# Designing a nanobody against a Calx-beta domain-containing protein

The target is a Calx-beta domain-containing protein from Flavobacteriaceae, possibly just one domain of it.

Target sequence: MRKTYRYRDLDFPVDDATEVKLTVEFLSDGGIAETLIYRSIGNNPKISDSGTELIGTGAELRGKITICITEATNSNLNEDEIRVRYLLNDTLMVEHHNLKSEEINPTIILFLKFPMP

Starting nanobody, numbered sequentially along the chain: EVQLVESGGGTVQPGGSLRLSCEVSGTFIIILAMGWDRQAPGKQRELVATISLTGDTDYADSVKGRFAISRDKDKNTVYLEMNNLKPEDTAVYYCDVAPINQGTGEEDESWGQGTQVTVSS

Computed backbone of the complex, before any changes:
Amino acid sequence: MRKTYRYRDLDFPVDDATEVKLTVEFLSDGGIAETLIYRSIGNNPKISDSGTELIGTGAELRGKITICITEATNSNLNEDEIRVRYLLNDTLMVEHHNLKSEEINPTIILFLKFPMP
Amino acid sequence: EVQLVESGGGTVQPGGSLRLSCEVSGTFIIILAMGWDRQAPGKQRELVATISLTGDTDYADSVKGRFAISRDKDKNTVYLEMNNLKPEDTAVYYCDVAPINQGTGEEDESWGQGTQVTVSS
Repeated sequence: MRKTYRYRDLDFPVDDATEVKLTVEFLSDGGIAETLIYRSIGNNPKISDSGTELIGTGAELRGKITICITEATNSNLNEDEIRVRYLLNDTLMVEHHNLKSEEINPTIILFLKFPMP
Repeated sequence: EVQLVESGGGTVQPGGSLRLSCEVSGTFIIILAMGWDRQAPGKQRELVATISLTGDTDYADSVKGRFAISRDKDKNTVYLEMNNLKPEDTAVYYCDVAPINQGTGEEDESWGQGTQVTVSS
């Protein structure tokens, strides 16, 4: 099975009316990443490799489950790590990295919370 | 709470085929990985095949080229197509899933009750 890397207690304080965008930056030239954004408030958008998706407003997201799940690999022989960055409204939340010798096909899970500022 | 319904086991002659199914129901957010383990009498339980959320597959060396795993995301069902069966494939096959629990947000690995596969000459 793919090794799973979990990032919990990720708080992004945000006003009720503010839109929240999730950006995934996949930092590999020869790799593939697929990200599913599970939201209890609607459709679950997907991001291939790098991209940005609007995930809701502070009011829509607060108190509900939001989980970001990435399955990644990196076949670039000149790289020995898998690196993925996650931003909410241009704020860096997680910079994930793992050695390919530990897991070449990681699953990365972010548990996101949206408290009042 | 998840529930697993396994089916498709049985007795076949060497060289035969079977298709196992496992349908997952209940309360969960999403299922990251689905798979099949097996345990022969007196032996340790071993991983047979897995399929990831995006469809990446992995197989035990002893079954590569003979078994094929697939999943139906709409029905939360995993299948194992077993071809060219051999006596050494005789075992109880367990559905093995890892749903994310809706209440805790934790990954709660769950196994079925198992289905018997018997390959007899």

Every structure and outcome here is a computed prediction, not a measurement.

## The loops around target Arg2 and Glu71

Would p.Asp56Tyr/p.Thr57Leu/p.Asn101Phe be preferred over the starting nanobody, our reference? Yes, it is predicted to bind better and becomes the reference. In CDR2, Asp56 forms a salt bridge with target Arg2, whereas Tyr56 packs against that arginine. Positions 57 and 101 make no lasting target contact before or after. An aromatic ring is a plausible partner for arginine's flat guanidinium group, but this step cannot apportion credit among the changes.

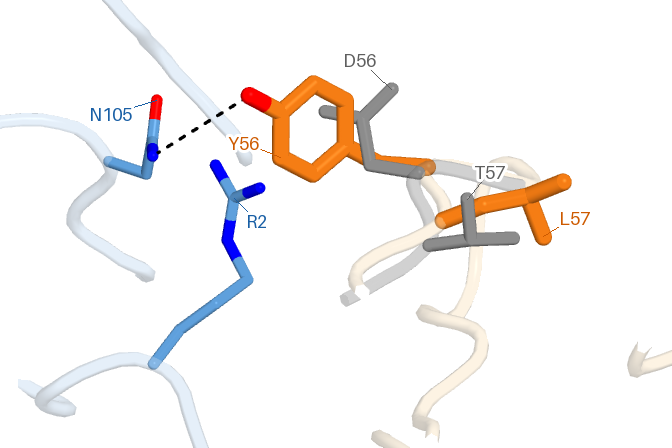
p.Asp56Tyr/p.Thr57Leu with target Arg2 and Asn105; in the close-ups, old side chains are gray, new ones orange and target residues blue. Throughout, dashed lines are the polar contacts of just the one model drawn; some don't hold up in repeat predictions, and the text doesn't count them.

Does p.Ser52Lys/p.Asp96Phe/p.Val97Trp retain, exceed or fall short of the reference's binding? It is predicted to fall short. Lys52 replaces serine's hydrogen bond to target Glu71 with a salt bridge and also bonds to target Thr107. But CDR3 positions 96 and 97 lose touch with target Met1, and the pose shifts. Despite fresh contacts elsewhere, binder Ile29 leaves target Tyr38 and Ile67, and binder Leu32 leaves Ile69. A new salt bridge does not guarantee a better interface.

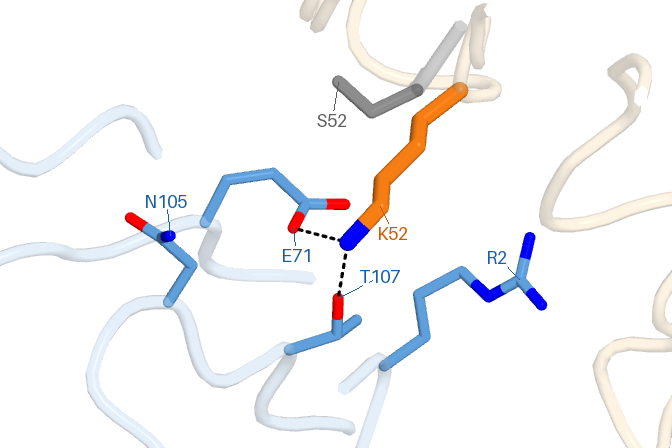
p.Ser52Lys with target Arg2, Glu71, Asn105 and Thr107.

Suppose we swap in p.Phe28Ser: is that an upgrade? No, it is a large predicted downgrade, with no reliable placement on the target. Phe28, in CDR1, has no stable target contact to lose, so the contacts do not explain this.

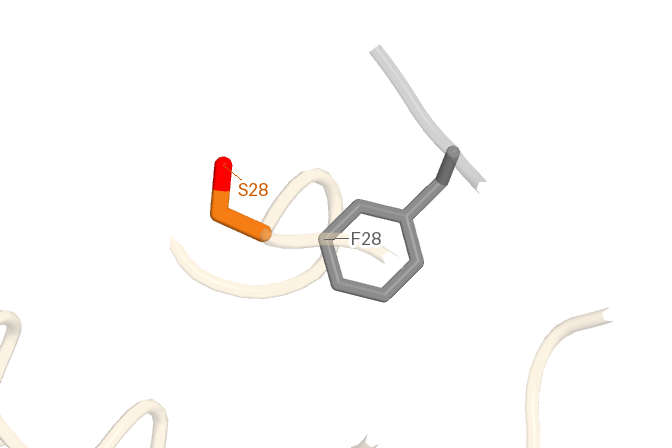
p.Phe28Ser laid onto the earlier design's pose, with no target residue near enough to draw.

Would p.Val97Thr be preferred? No, neither version is predicted to bind better, and the reference stays. Both side chains only graze target Met1 from CDR3. They have similar branched shapes, and so faint a contact probably cares little whether it meets a methyl or a hydroxyl.

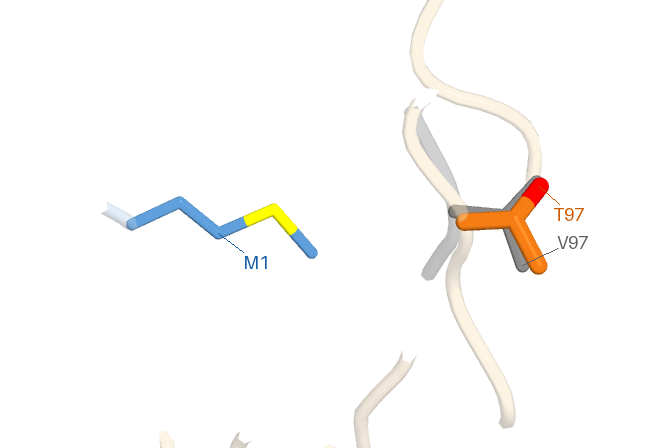
p.Val97Thr with target Met1.

Does p.Leu53Glu keep, beat or trail the reference's binding? The prediction has it trailing badly, without a convincing docked arrangement. In CDR2, Leu53 rests on target Leu36 and Ile69 while its backbone hydrogen-bonds to Glu71. Glutamate would put a charge on a greasy surface, close to another carboxylate, which probably explains the loss.

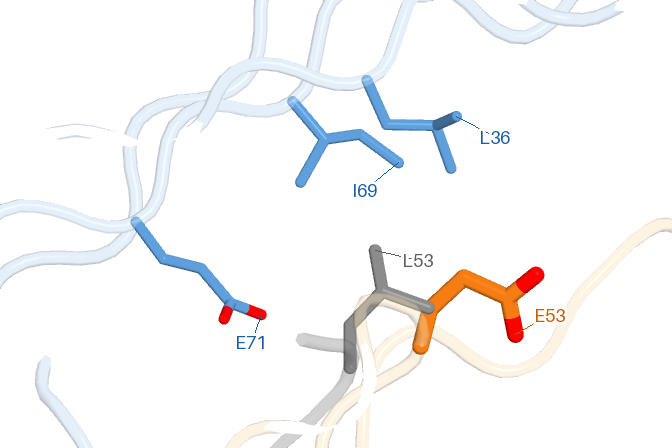
p.Leu53Glu with target Leu36, Ile69 and Glu71.

Would swapping in p.Ile29Met/p.Tyr56Thr/p.Glu109Trp be an upgrade? No, predicted binding drops sharply. In CDR1, Met29 keeps target Tyr38 and Ile65 and adds a backbone hydrogen bond to Tyr38, but loses Ile67. Thr56 trades packing on target Arg2 for a hydrogen bond to Glu71, and Trp109 in CDR3 settles against target Met1. Meanwhile binder Leu53 leaves target Ile69, and the backbones of Leu53 and Thr54 both release Glu71. That loosened CDR2 grip may be the cost, though no single change can be blamed.

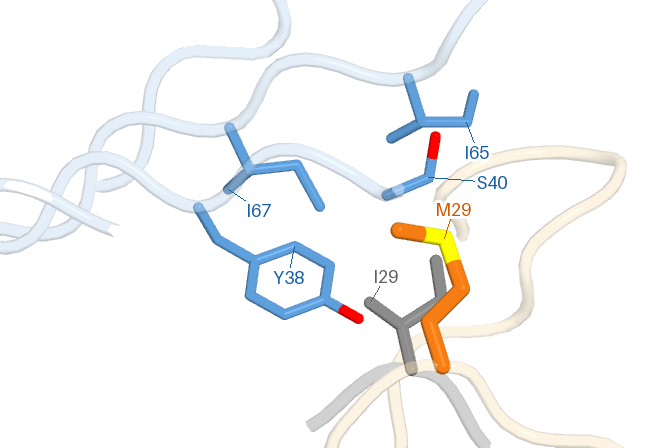
p.Ile29Met with target Tyr38, Ser40, Ile65 and Ile67.

## The interface near target Met1 and Arg8

Would p.Asp96Trp/p.Gly105Tyr/p.Glu106Gln, all in CDR3, be preferred over the reference? No, the two are predicted to bind about equally. Tyr105 packs against target Arg8 and Phe111, replacing glycine's backbone hydrogen bond to Arg8. Gln106 gives up a salt bridge with Arg8 and merely brushes target Arg6, while binder positions 96 and 33 lose target Met1. Gains and losses may cancel, or these contacts may all matter little.

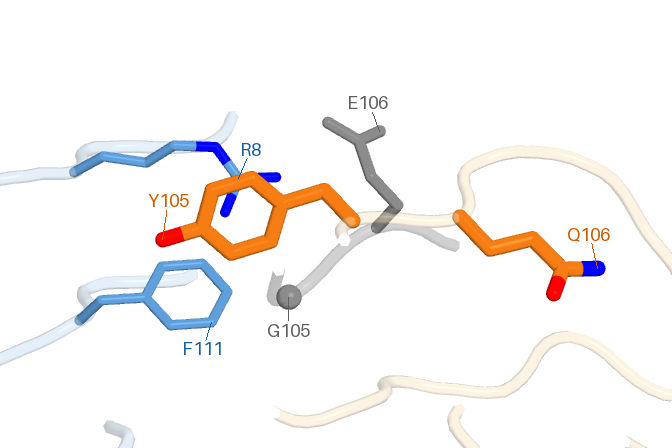
p.Gly105Tyr/p.Glu106Gln with target Arg8 and Phe111, the old binder laid onto the new pose.

Does p.Gly35Pro/p.Ser52Gln/p.Tyr56Asn retain, exceed or fall short of the reference's binding? It is predicted to fall far short, and no trustworthy pose emerges. The changes remove the serine hydroxyl that bonds to target Glu71 and the ring that lies on Arg2. Gly35, at the end of CDR1, hardly reaches target Met1, but proline there could strain the nanobody's backbone. Any of these could be responsible.

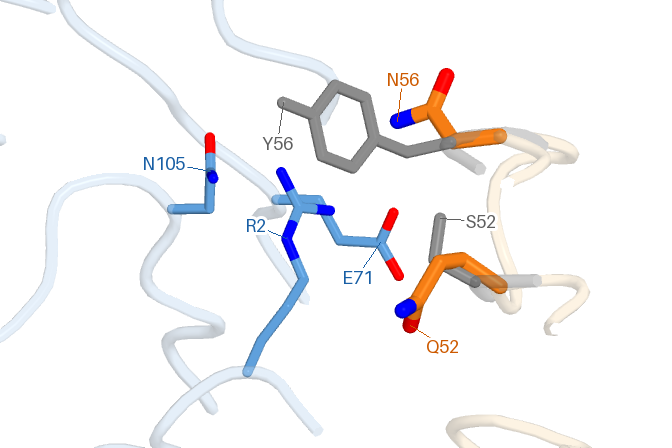
p.Tyr56Asn/p.Ser52Gln with target Arg2, Glu71 and Asn105.

Suppose we try p.Glu109Ile: is that an upgrade? No, the prediction is more of a wash. The binder's glutamate skims target Met1, and isoleucine packs against it properly. The hydrophobic pairing makes chemical sense, yet closer contact here brings no evident benefit.

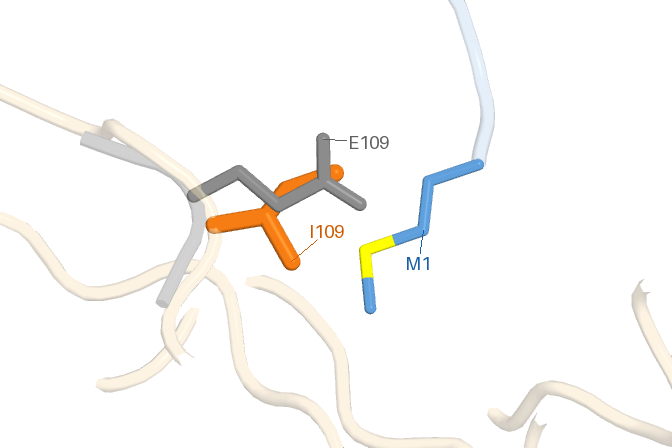
p.Glu109Ile with target Met1.

Would p.Glu109Arg be preferred? Yes, it is predicted to bind better, and it becomes the reference. Binder Arg109 only skims target Met1, just as glutamate does, so direct contacts do not explain the gain. Reversing the charge might affect the acidic stretch of CDR3 beside it, but that is conjecture.

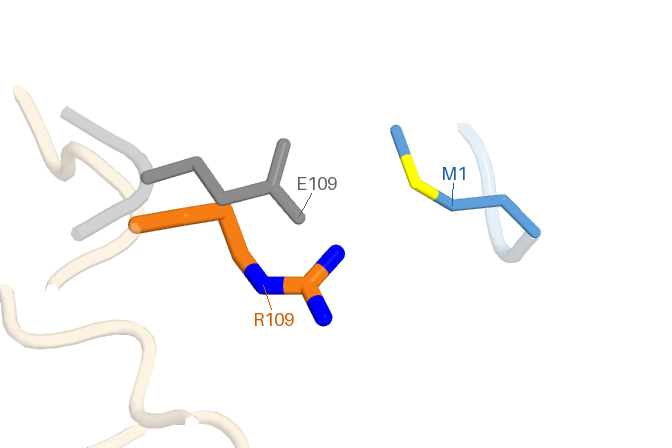
p.Glu109Arg with target Met1.

Does p.Gly105Leu keep, beat or trail the reference's binding? It is predicted to keep it, so the reference stands. Gly105 now lightly touches target Arg8 and Phe111; leucine brushes only Arg8, and binder Ile29 slips off target Ile67. Together with the earlier tyrosine variant, this suggests that position 105 accepts bulk without rewarding it.

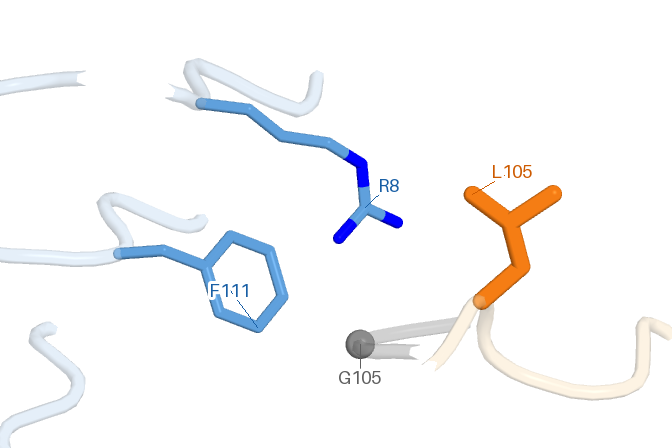
p.Gly105Leu with target Arg8 and Phe111.

## CDR1 and CDR3 along the target's strands

Suppose we put p.Phe28Ser into the present reference: is that an upgrade? Yes, it is a predicted upgrade and is carried forward. Neither side chain holds a target contact, but the neighbours rearrange. Binder Ile29 leaves target Tyr38, Ile65 and Ile67, Ile30 takes over Tyr38 and Ile67, and Leu53 gains packing on target Leu36. Serine may let CDR1 seat differently.

The same change fared very badly earlier, on a design differing only at binder position 109. The contacts do not explain the reversal, so the result may depend on background or reflect uncertainty in the prediction.

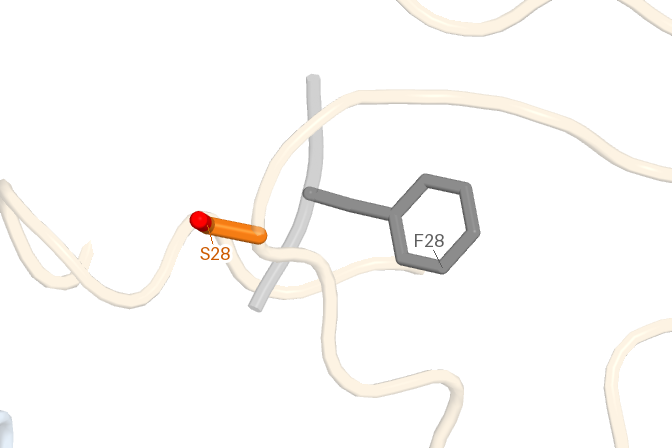
p.Phe28Ser, the old binder laid onto the new pose, with no target residue near enough to draw.

Would p.Glu106Arg be preferred? No, the reference is predicted to bind far better. Glu106 has no stable target contact at this stage, and arginine just grazes target Met1. Binder Ile100 and Thr54 gain contacts, but Gly105 loses its backbone bond to target Arg8, Glu107 its packing on Arg6, and Asp58 its bond to Met1. Since neutral glutamine was tolerated in a combined step, the trouble may be added positive charge near the target's arginines.

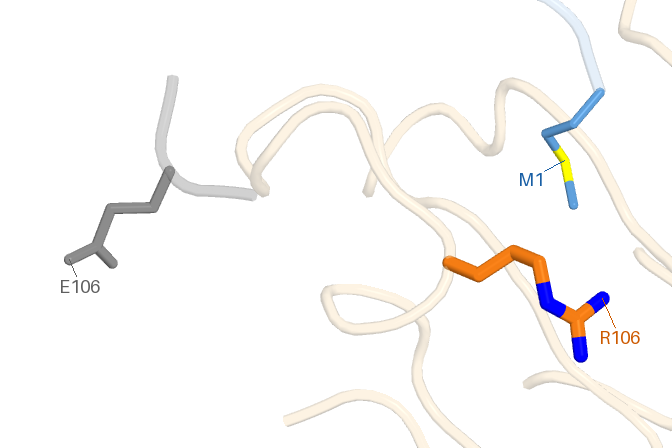
p.Glu106Arg with target Met1.

Does p.Gly103Leu retain, exceed or fall short of the reference's binding? It falls far short in the prediction, which finds no dependable pose. Gly103, in CDR3, makes only glancing contact with target Ile65. The loop may need glycine's backbone freedom here, or there may be no room for leucine.

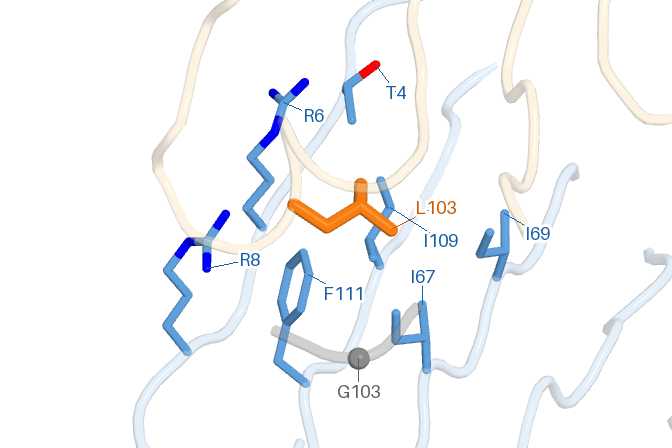
p.Gly103Leu laid onto the earlier design's pose, with target Thr4, Arg6, Arg8, Ile67, Ile69, Ile109 and Phe111.

## CDR2 and CDR3 around target Glu71 and Ile67

Would swapping in p.Ser52Gly be an upgrade? No, it is a steep predicted downgrade. Without the hydroxyl, the hydrogen bond to target Glu71 disappears and the pose shifts. Binder Asp58 and Ile100 find new partners, but Ile30 loses target Ile67 and Leu32 loses Ile69. The lysine and glutamine variants also fared poorly, albeit alongside other changes, so a small hydrogen-bond donor seems to help hold the nanobody in register.

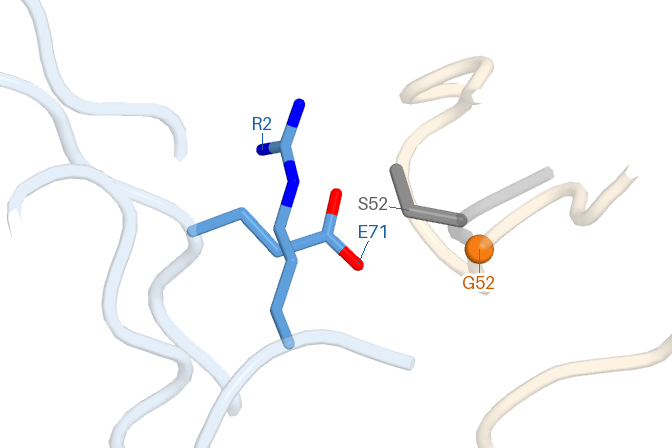
p.Ser52Gly with target Arg2 and Glu71.

Would p.Tyr56Ile be preferred? No, predicted binding is much weaker. Tyr56 packs against target Arg2 and Glu71, whereas isoleucine scarcely reaches either, and new packing of binder Ile100 on target Ile109 does not compensate. Hydrophobicity alone seems insufficient. A long, flat side chain probably fits best, consistent with the poorer designs carrying aspartate, threonine or asparagine here.

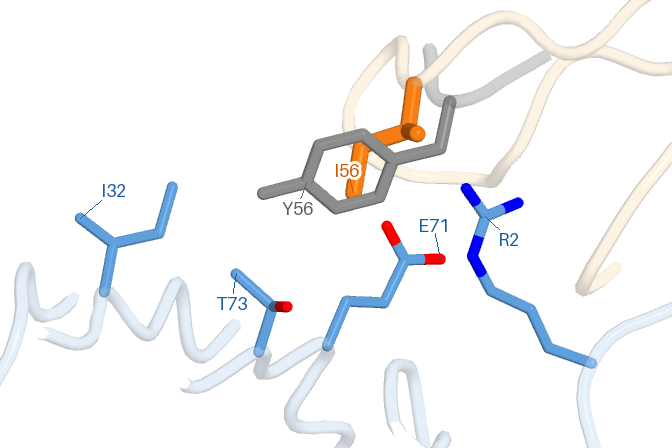
p.Tyr56Ile with target Arg2, Ile32, Glu71 and Thr73.

Does p.Gln102Arg keep, beat or trail the reference's binding? It is predicted to trail by a wide margin, with no credible docking. Gln102, in CDR3, lightly touches target Tyr38, Arg39, Ile65 and Ile67. A longer, positive side chain might crowd this mostly hydrophobic spot or be repelled by Arg39.

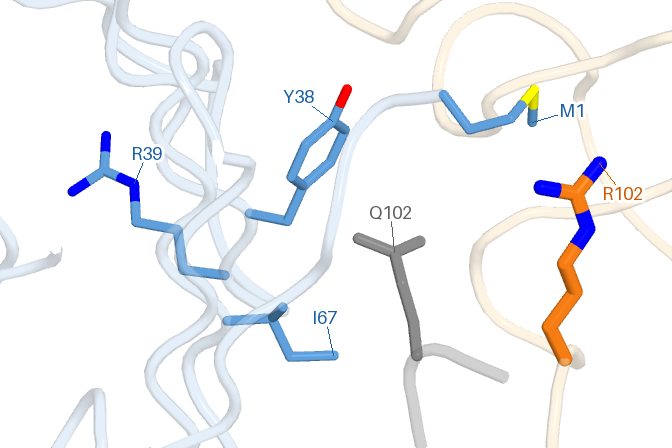
p.Gln102Arg laid onto the earlier design's pose, with target Met1, Tyr38, Arg39 and Ile67.

Suppose we swap in p.Pro99Thr: is that an upgrade? Yes, predicted binding improves, and this becomes the reference. Position 99 has no lasting target contact either way, but its CDR3 neighbour Ile100 now packs on target Ile67, Ile109 and Phe111, while binder Asp58 gives up its bond to target Met1. Removing proline's backbone constraint plausibly lets Ile100 settle into this hydrophobic patch.

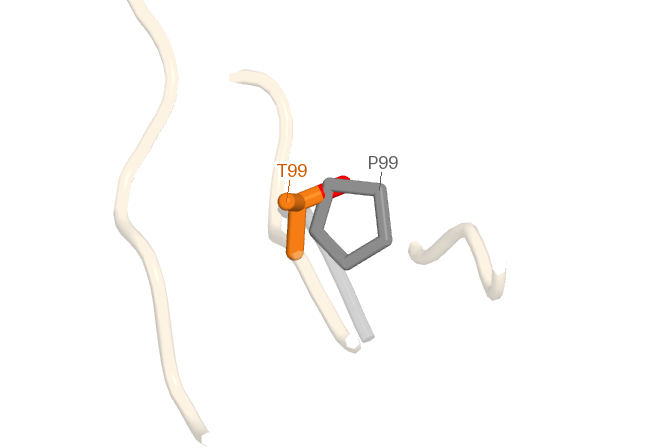
p.Pro99Thr, with no target residue near enough to draw.

Would p.Thr54Asp be preferred? No, the reference is predicted to bind far better. In CDR2, Thr54 packs on target Glu71 and hydrogen-bonds to it through both backbone and side chain. The variant adopts a different pose, with Asp54 against target Phe111 instead. Replacing a hydroxyl donor with a carboxylate probably turns attraction to Glu71 into repulsion.

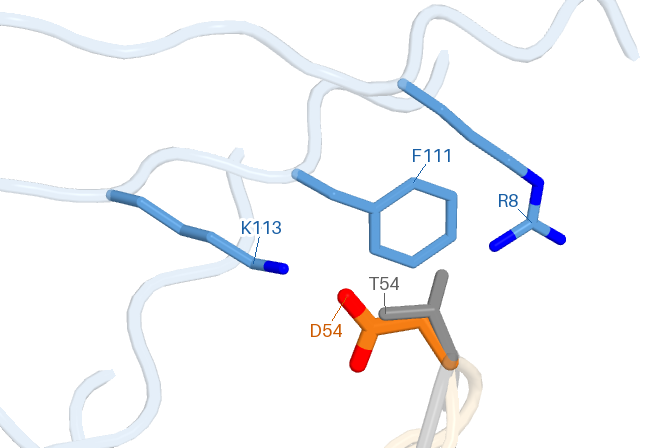
p.Thr54Asp with target Arg8, Phe111 and Lys113, the old binder laid onto the new pose.

## What the target wants from a binder

The best design carries p.Phe28Ser/p.Asp56Tyr/p.Thr57Leu/p.Pro99Thr/p.Asn101Phe/p.Glu109Arg. It is predicted to bind far better than the start, with a confidently modelled interface.

Final sequence: EVQLVESGGGTVQPGGSLRLSCEVSGTSIIILAMGWDRQAPGKQRELVATISLTGYLDYADSVKGRFAISRDKDKNTVYLEMNNLKPEDTAVYYCDVATIFQGTGEEDRSWGQGTQVTVSS

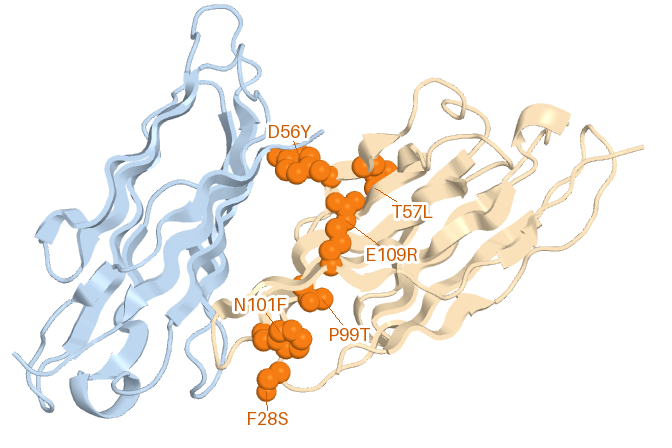
The whole final complex, target pale blue and binder pale orange, with side chains that differ from the start as orange spheres.

The predictions favor hydrophobic side chains across the target's exposed strands. Binder Ile30 covers target Tyr38 and Ile67, Leu32 covers Ile69 and Ile109, Leu53 covers Leu36 and Ile69, and Ile100 covers Ile67, Ile109 and Phe111.

At target Glu71, they favor small hydroxyl side chains, Ser52 and Thr54, supported by backbone hydrogen bonds from positions 53 and 54. Target Arg2 is best served by a ring, Tyr56. Binder Glu107 supplies negative charge to target Arg6 and Arg8, and the backbone of Gly105 also bonds to Arg8. Extra packing on target Met1 shows no predicted benefit.

The predictions disfavor acids at binder positions 53 and 54, arginine at 102 or 106, leucine in place of Gly103, and the loss of Ser52 or Tyr56. They also favor Ser28, Thr99 and Arg109, which make little or no target contact. Such changes appear to act indirectly, and position 28 shows why each needs checking in the design that will carry it.